# Tuning a minibinder against a Naegleria MORN repeat protein

The target is a MORN repeat protein from Naegleria.

Target sequence: MSTANAKDKKTKPAGGKKEISDEERSGKCLFYFNDDITYDGEWILNEETMQKQKHGFGIYKDGTNTYEGNFENDIINGKGKMTWANGAQYEGDFVKGQMEGIGVYIWPNKTQKYEGTFVNNKMHGKGRYTSEDGKVWKGYFYDGKGENLERELM

Starting binder: MKKDYIKFSITKAYKGGKKVYRYTVEAKRSNGDELQILVKDSSKKLSKKEAKREFKKAYKLAKLFLKGKSLEEKKEVLR

A model of the two together, with the target as the first chain:
């Protein structure tokens, strides 16, 4: 049923392994990269490089945008909320740093929104668009553009 | 009883597959709150004089952090 592989314990990074406590493998910290760029959140040690990486929940600010949500090995991945400098917002799924999956995008005017599927940072697939006048249109989107949308009746 | 501290570090790191020297300042309050400042990544090891200049601003920020000031207040002080 189980197979033991003697190679499962693989070689350590060059320079050998130092004793690493649990406190040194993960934690929560405010990282200050410069006046504009900070990360306040969970981190994990990459034991091959001996570098701390964003991993888990955190808030990342780059001087113009704010992301609050999940990271996986320094990459935005999982559930999160992005707020752009112009006031636009996205809340939903991220995969490898891109809006991908189910989410809600709200335009800067706060009246227009799209609720639905995203692929590669674009509206793609089934979704609902709310225009500035509050009318709701549903249907399929491709590469950020709606096709043959139907007006949703109140 | 744990004490506040500030720690200066130079470590080897990799950035885009290339080796760099990473200069950091760590500040830790007795309650466990931690600040880490990435001062600089450099392809060459800085001289003592250059490193001292690079650490100067971060040391001021670390001291302010130990006094409990918010990050926003610290940014304004350093301007």
């Amino acid at each position: 049923m189980s197979t033991a592989n003697a190679k499962d314990k693989k070689t350590k990074p060059a320079g050998g392994k130092k004793e690493i406590s649990d406190e040194e493998r993960s934690g929560k910290c405010l990282f200050y990269f410069n006046d504009d760029i900070t990360y306040d959140g969970e981190w994990i040690l990459n034991e091959e490089t001996m570098q701390k990486q964003k991993h888990g929940f955190g808030i990342y600010k780059d001087g113009t945008n704010t992301y609050e949500g999940n990271f996986e090995n320094d990459i935005i991945n999982g559930k999160g909320k992005m707020t752009w400098a112009n006031g636009a917002q996205y809340e939903g799924d991220f995969v490898k740093g891109q809006m991908e999956g189910i989410g809600v995008y709200i335009w800067p005017n706060k009246t227009q929104k799209y609720e639905g599927t995203f692929v590669n940072n674009k509206m793609h697939g089934k979704g609902r668009y709310t225009s500035e006048d509050g009318k709701v249109w549903k249907g399929y989107f491709y590469d950020g553009k709606g096709e043959n949308l139907e007006r949703e009746l109140m | 009883m744990k004490k506040d501290y500030i720690k200066f570090s130079i470590t080897k790191a990799y950035k885009g597959g290339k080796k760099v020297y990473r200069y950091t300042v760590e500040a830790k309050r007795s309650n466990g709150d931690e600040l880490q400042i990435l001062v600089k990544d450099s392809s060459k090891k800085l001289s003592k004089k250059e490193a001292k200049r690079e650490f100067k601003k971060a040391y001021k920020l670390a001291k302010l952090f130990l006094k409990g000031k918010s990050l926003e207040e610290k940014k304004e002080v350093l301007r």

Every structure and every gain or loss in binding described here is computed rather than measured.

## Trial 1

Two changes fall on the binder's third strand: glutamate 34 to methionine and leucine 38 to methionine. The old side chains rest against target Cys29 and Phe33 respectively, while their backbones hydrogen-bond to those of target Leu30 and Tyr32.

Predicted affinity rises relative to the start, and this variant becomes the working design. Both methionines keep those contacts, though the binder shifts and its Gln36 leaves target Cys29. Flexible, nonpolar methionine may fit these hydrophobic neighbors better, but neither change can be credited alone.

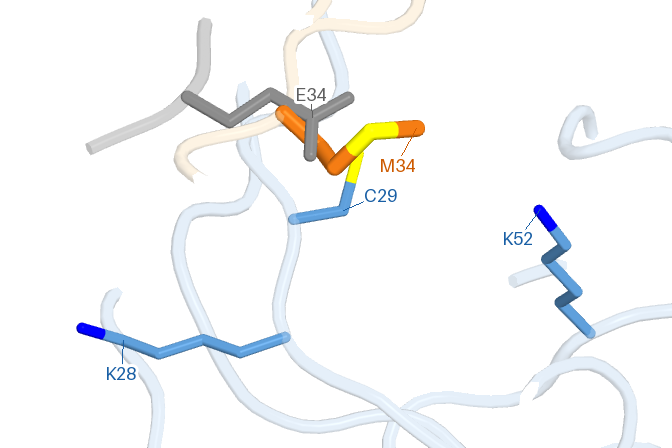
Glutamate 34 to methionine, with the old side chain in gray, the new in orange, and target Lys28, Cys29 and Lys52 in blue. The close-ups each come from a single predicted structure, whose polar contacts are dashed; some don't hold up in repeat predictions, and the text doesn't count them.

## Trial 2

The binder changes are threonine 24 to histidine and methionine 34 to leucine. Thr24, on the second strand, has no lasting target contact; Met34 lies against target Cys29.

The predicted effect on binding is strongly detrimental, so both are dropped. No reliable complex emerges, leaving no contacts to show which change is responsible.

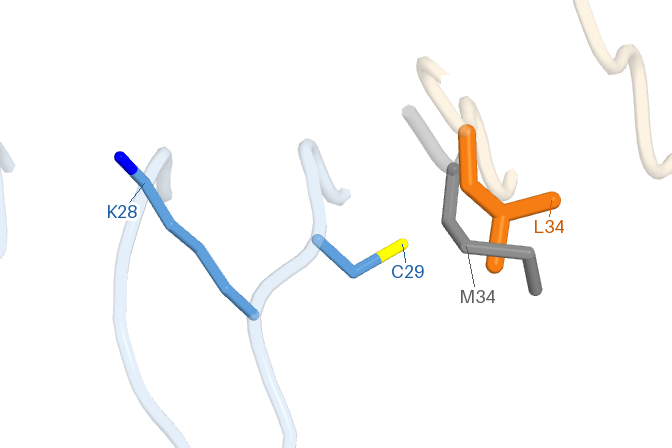
Methionine 34 to leucine, beside target Lys28 and Cys29.

## Trial 3

The binder's second helix takes lysine 75 to arginine. Lys75 leans on target Asp35 and hydrogen-bonds to its backbone.

According to the model, this likely has no effect on binding, and Lys75 stays. Arginine keeps the hydrogen bond but loses the packing as the binder shifts, suggesting that either positive side chain can serve.

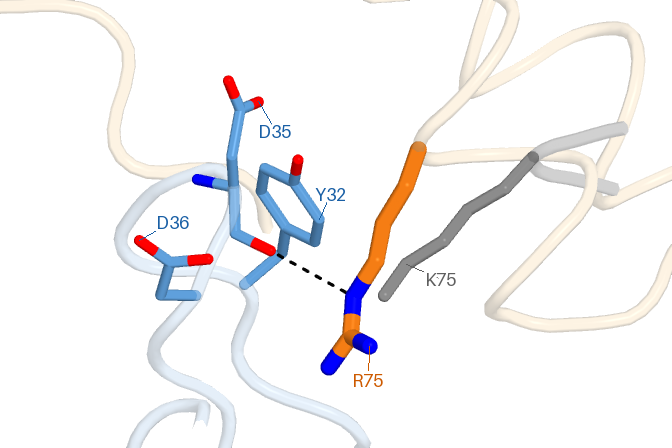
Lysine 75 to arginine, near target Tyr32, Asp35 and Asp36.

## Trial 4

This trial combines tyrosine 14 to serine, methionine 34 to tyrosine and methionine 38 to valine. Tyr14, on the binder's first strand, grazes target Gln51; the methionines meet target Cys29 and Phe33.

In silico, affinity declines sharply relative to the working design, which is retained. The variant cannot be placed with confidence. A bulky ring at 34 or a shorter side chain at 38 might disturb packing along the paired strands.

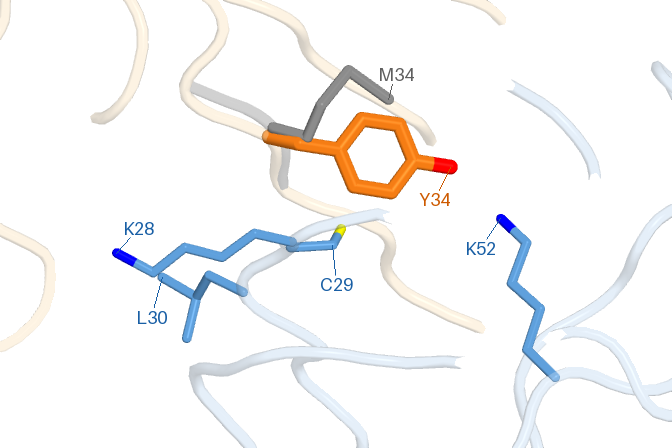
Methionine 34 to tyrosine, overlaid on the earlier pose near target Cys29 and Leu30.

## Trial 5

The changes are tyrosine 14 to lysine, glutamine 36 to glutamate and leucine 78 to valine. Binder Gln36 pairs its backbone with target Leu30 and Tyr32, rests on target Phe31 and hydrogen-bonds to target Lys52. Binder Tyr14 brushes target Gln51, and Leu78, on the second helix, has no steady partner.

Predicted binding is higher, and all three are carried forward. In a shifted pose, Glu36 keeps the backbone pairing and packing while forming a salt bridge with target Lys52. Binder positions 14 and 78 gain no contacts, so the charge pairing is a plausible, though unisolated, cause.

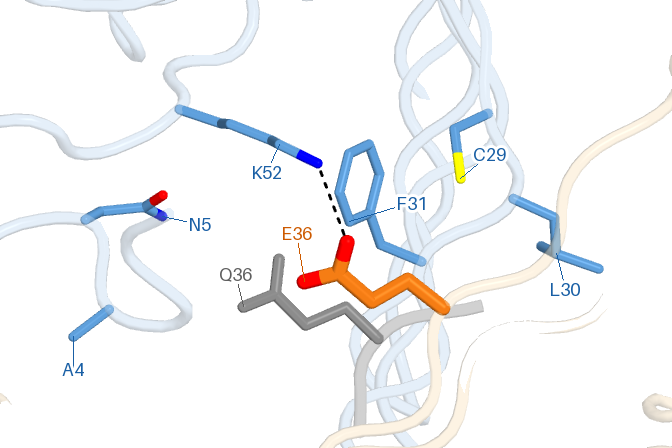
Glutamine 36 to glutamate, among target Leu30, Phe31 and Lys52.

## Trial 6

Lysine 12 to isoleucine alters a first-strand binder residue with no consistent target contact.

Predicted affinity falls steeply, and Lys12 stays. The model finds no convincing bound arrangement, and the contacts do not explain why.

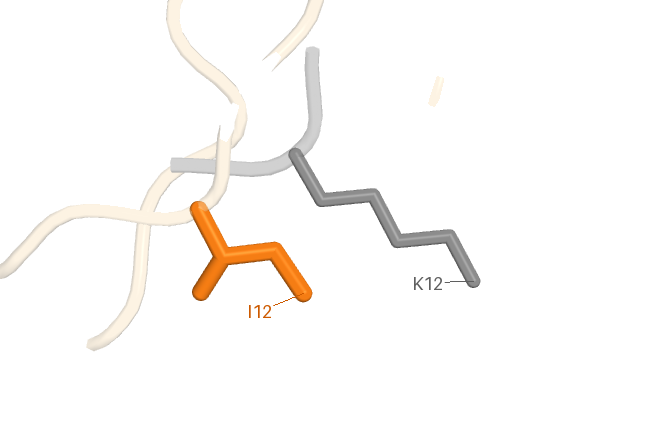
Lysine 12 to isoleucine, with no target residue near enough to draw.

## Trial 7

Next comes alanine 13 to valine. Ala13, also on the binder's first strand, makes no steady contact with the target.

The computed effect on binding is favorable, and Val13 joins the working design. It nestles against target Met50 and Gln51. The binder repositions, and its Lys14 gains packing and a backbone hydrogen bond with target Thr49. Valine offers more nonpolar surface than alanine and favors strands, which probably helps secure this target segment.

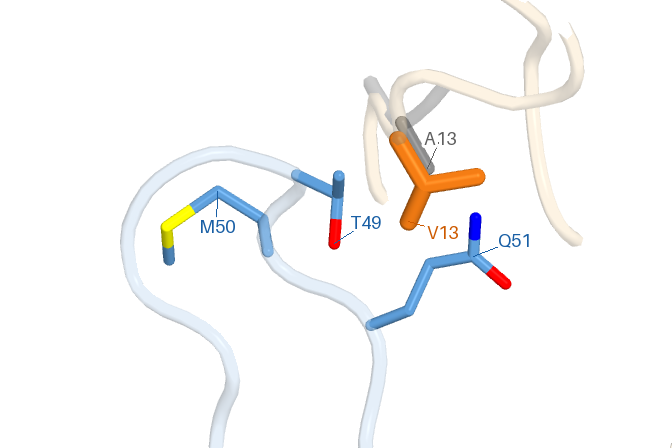
Alanine 13 to valine, with the old binder overlaid on the new pose beside target Thr49, Met50 and Gln51.

## Trial 8

The binder takes phenylalanine 65 to tyrosine in its first helix and serine 70 to threonine in a loop. Neither old residue consistently touches the target.

The model says the pair likely enhances binding, and both are kept. Tyr65 only skims target Leu30, and Thr70 has no regular partner. Salt bridges from binder Lys57 to target Asp35 and from binder Glu72 to target Lys61 disappear. These contacts do not account for the gain.

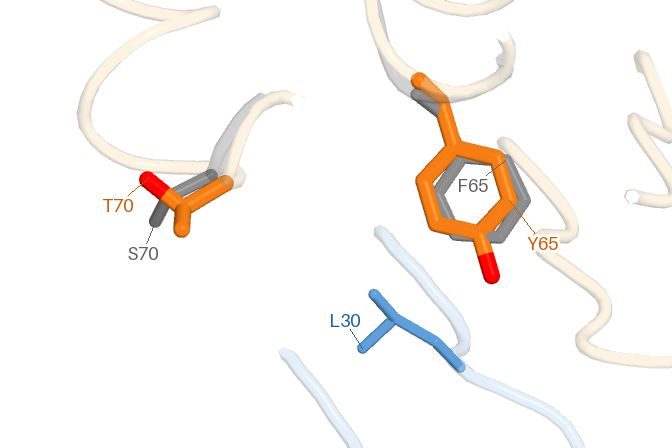
Phenylalanine 65 to tyrosine and serine 70 to threonine, with target Leu30.

## Trial 9

The changes are lysine 14 to serine and glutamate 36 to leucine. Binder Lys14 engages target Thr49 and Gln51, while Glu36 sits on target Phe31 and bridges to target Lys52.

In silico, affinity declines, so the working design stands. The pose moves, yet Ser14 preserves lysine's contacts. Leu36 keeps the backbone pairing and packing but cannot form the salt bridge, the likeliest source of the loss.

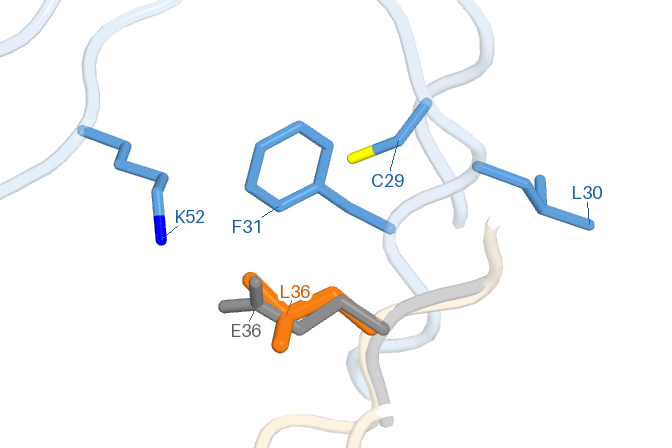
Glutamate 36 to leucine, near target Phe31 and Lys52.

## Trial 10

This trial pairs glutamate 26 to isoleucine with methionine 38 to leucine. Glu26, on the binder's second strand, also forms a salt bridge with target Lys52; Met38 touches target Phe33.

Predicted binding is steady, and neither is adopted. Leu38 keeps methionine's contacts, Ile26 loses the bridge, and binder Lys57 regains its bridge to target Asp35. Either Glu26 contributes little or the other differences offset its loss.

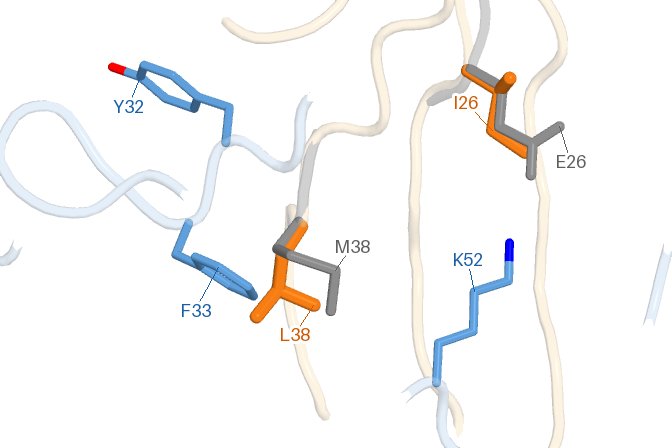
Methionine 38 to leucine and glutamate 26 to isoleucine, with target Tyr32, Phe33 and Lys52.

## Trial 11

The binder changes are aspartate 4 to glutamate in a loop, lysine 12 to isoleucine, and alanine 51 to lysine in the first helix. Lys12 now grazes target Met50; the others have no lasting contact.

Predicted affinity stays level, and none is kept. Ile12 lightly touches target Thr49 and Met50, while the other two remain unengaged. Isoleucine's cost in trial 6 thus seems to depend on the surrounding sequence.

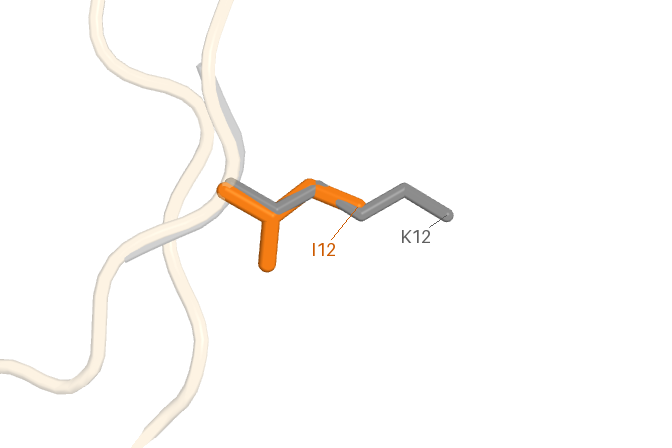
Lysine 12 to isoleucine, with the old binder overlaid on the new pose and no target residue near enough to draw.

## Trial 12

Aspartate 4 to glutamate now accompanies isoleucine 37 to valine. Binder Asp4 has no steady partner; Ile37, on the third strand, presses against target Tyr32.

The modelled effect on binding is neutral, leaving the working design unchanged. Val37 still reaches that ring, and binder Lys57 bridges to target Asp35. A slightly smaller branched side chain appears sufficient.

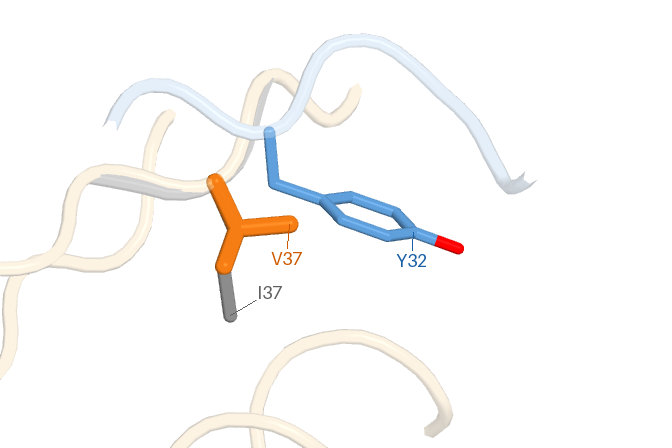
Isoleucine 37 to valine, beside target Tyr32.

## Trial 13

Glutamate 26 to aspartate and glutamate 36 to glutamine alter both binder residues that bridge to target Lys52.

The model indicates that they likely diminish binding greatly, and both are discarded. No dependable pose is found. Shortening one acid while neutralizing the other may leave that lysine poorly paired, although earlier designs accommodate Gln36.

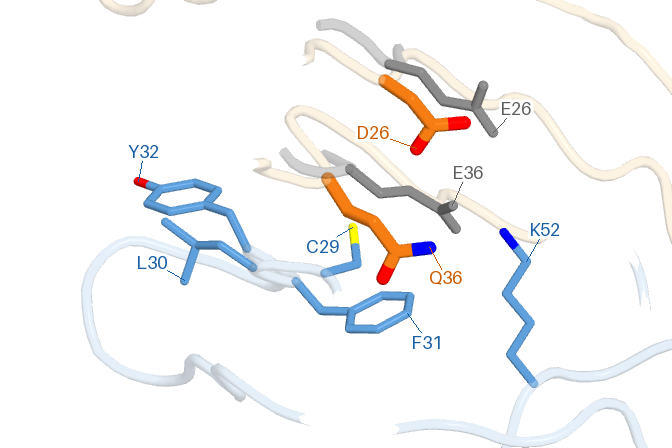
Glutamate 36 to glutamine and glutamate 26 to aspartate, overlaid on the earlier pose near target Phe31 and Lys52.

## Trial 14

The binder takes lysine 14 to phenylalanine, glutamate 36 to lysine and tyrosine 65 to threonine. Lys14 holds target Thr49 and Gln51, Glu36 bridges to target Lys52, and Tyr65 brushes target Leu30.

In silico, affinity drops far below that of the working design, which stands. The binder's placement is uncertain. Repulsion between binder Lys36 and target Lys52 is plausible, though the other changes may contribute.

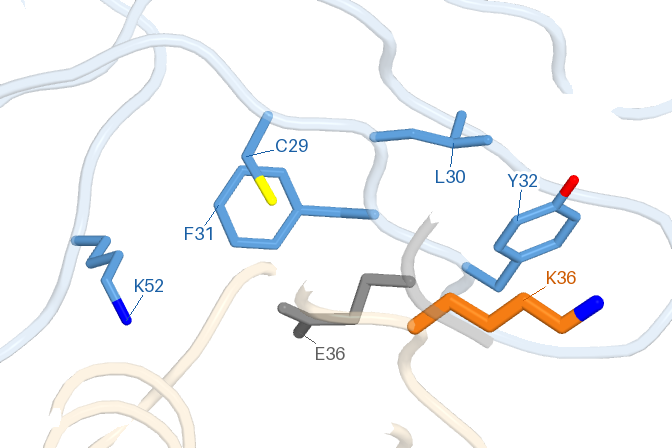
Glutamate 36 to lysine, near target Phe31 and Lys52.

## Trial 15

Isoleucine 37 to valine returns with valine 77 to alanine. Binder Ile37 meets target Tyr32; Val77, on the second helix, has no consistent target contact.

Predicted binding holds steady, and neither is carried forward. The binder shifts, its Val37 still touches target Tyr32, and its Lys57 bridges to target Asp35. Again, valine seems an adequate substitute.

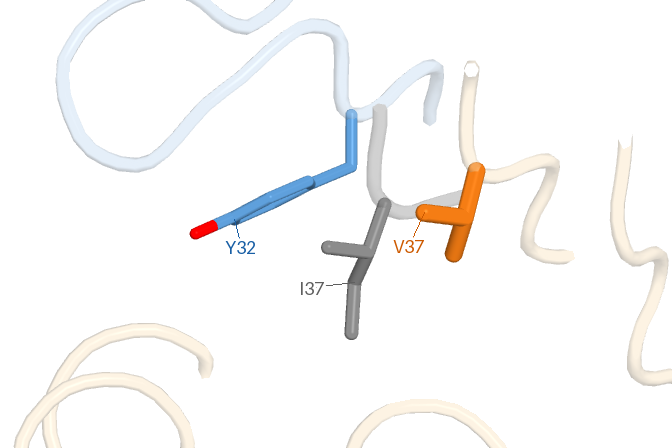
Isoleucine 37 to valine, with target Tyr32.

## Trial 16

The changes are glutamate 26 to aspartate, leucine 35 to arginine and isoleucine 37 to leucine. These binder residues contact target Lys52, Leu30 and Tyr32 respectively.

Predicted affinity falls sharply, and all three are dropped. No trustworthy complex results. Charged arginine probably suits the hydrophobic target Leu30 poorly, but Asp26, shared with trial 13, is also suspect.

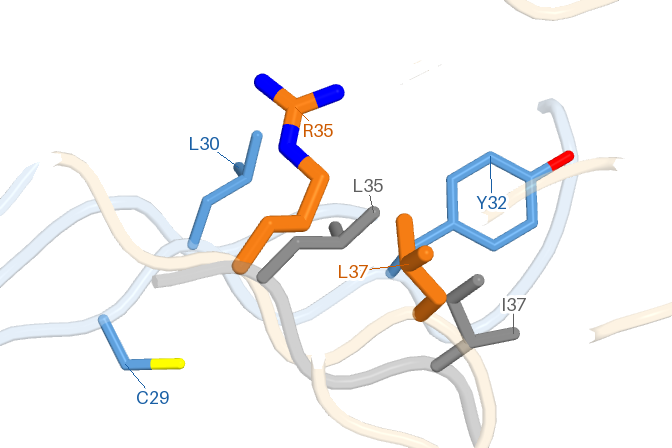
Leucine 35 to arginine and isoleucine 37 to leucine, overlaid on the earlier pose near target Leu30 and Tyr32.

## Trial 17

The binder takes arginine 22 to tyrosine on its second strand and leucine 35 to tyrosine on its third. Arg22 hydrogen-bonds to target Gln51; Leu35 lies against target Leu30.

The predicted effect on binding is severely detrimental, so neither is kept. Without a reliable pose, a lost hydrogen bond at 22 and crowding at 35 both remain possible causes.

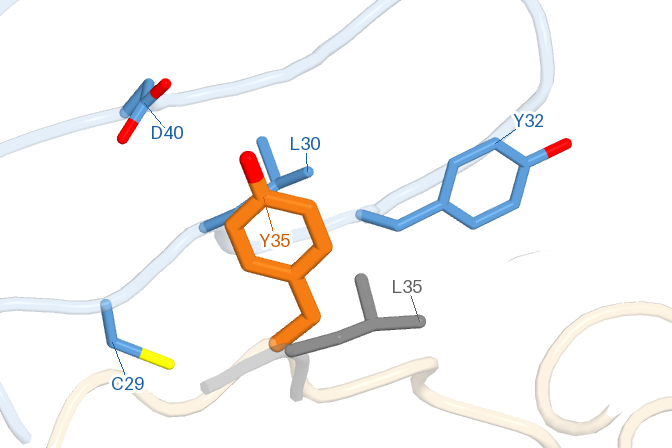
Leucine 35 to tyrosine, overlaid on the earlier pose near target Leu30, Tyr32 and Asp40.

## Trial 18

This trial combines lysine 14 to asparagine and glutamate 36 to tryptophan. Binder Lys14 bonds through its backbone to target Thr49 and Gln51; Glu36 meets target Phe31 and Lys52.

From what the model says, the pair likely diminishes binding, and it is set aside. Trp36 adds packing with target Phe33 but loses the salt bridge. Asn14 merely grazes target Gln51, and binder Val13 and Arg22 lose their contacts too. The larger ring apparently cannot repay these losses.

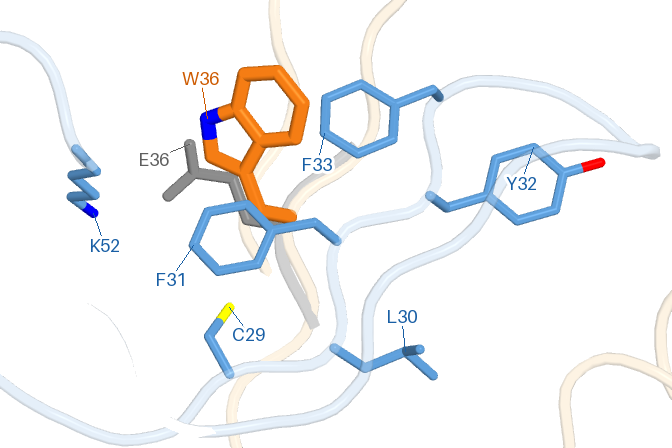
Glutamate 36 to tryptophan, among target Phe31, Phe33 and Lys52.

## What this target wants from a binder

The best design carries the changes from trials 1, 5, 7 and 8: Val13, Lys14, Met34, Glu36, Met38, Tyr65, Thr70 and Val78. It is predicted to bind far better than the start, with a confidently modelled interface.

Its sequence: MKKDYIKFSITKVKKGGKKVYRYTVEAKRSNGDMLEIMVKDSSKKLSKKEAKREFKKAYKLAKLYLKGKTLEEKKEVVR

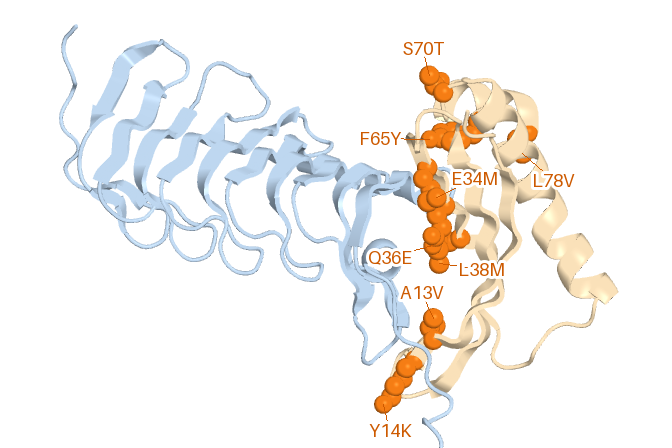
The whole complex, with the target pale blue, the binder pale orange and side chains that differ from the start as orange spheres.

The predictions favor a binder strand, positions 34 to 38, whose backbone pairs with target Leu30 and Tyr32. Moderately sized nonpolar side chains suit it: methionine at 34, leucine at 35, isoleucine or valine at 37, and methionine or leucine at 38. Position 36 does best with glutamate facing target Lys52.

They also favor a second hold on target Thr49 to Gln51, through valine at binder position 13, the backbone at 14 and Arg22. On the helical side, binder Leu61 and Leu71 cover target Tyr32, while binder Lys75 and Arg79 meet target Asp35. Binder Glu26 adds a salt bridge that appears replaceable.

The predictions disfavor variants that remove the negative charge at binder position 36, put arginine or tyrosine at 35, put leucine or tyrosine at 34, or shorten 26 to aspartate. Each of these comes alongside other changes, so its individual cost remains an inference.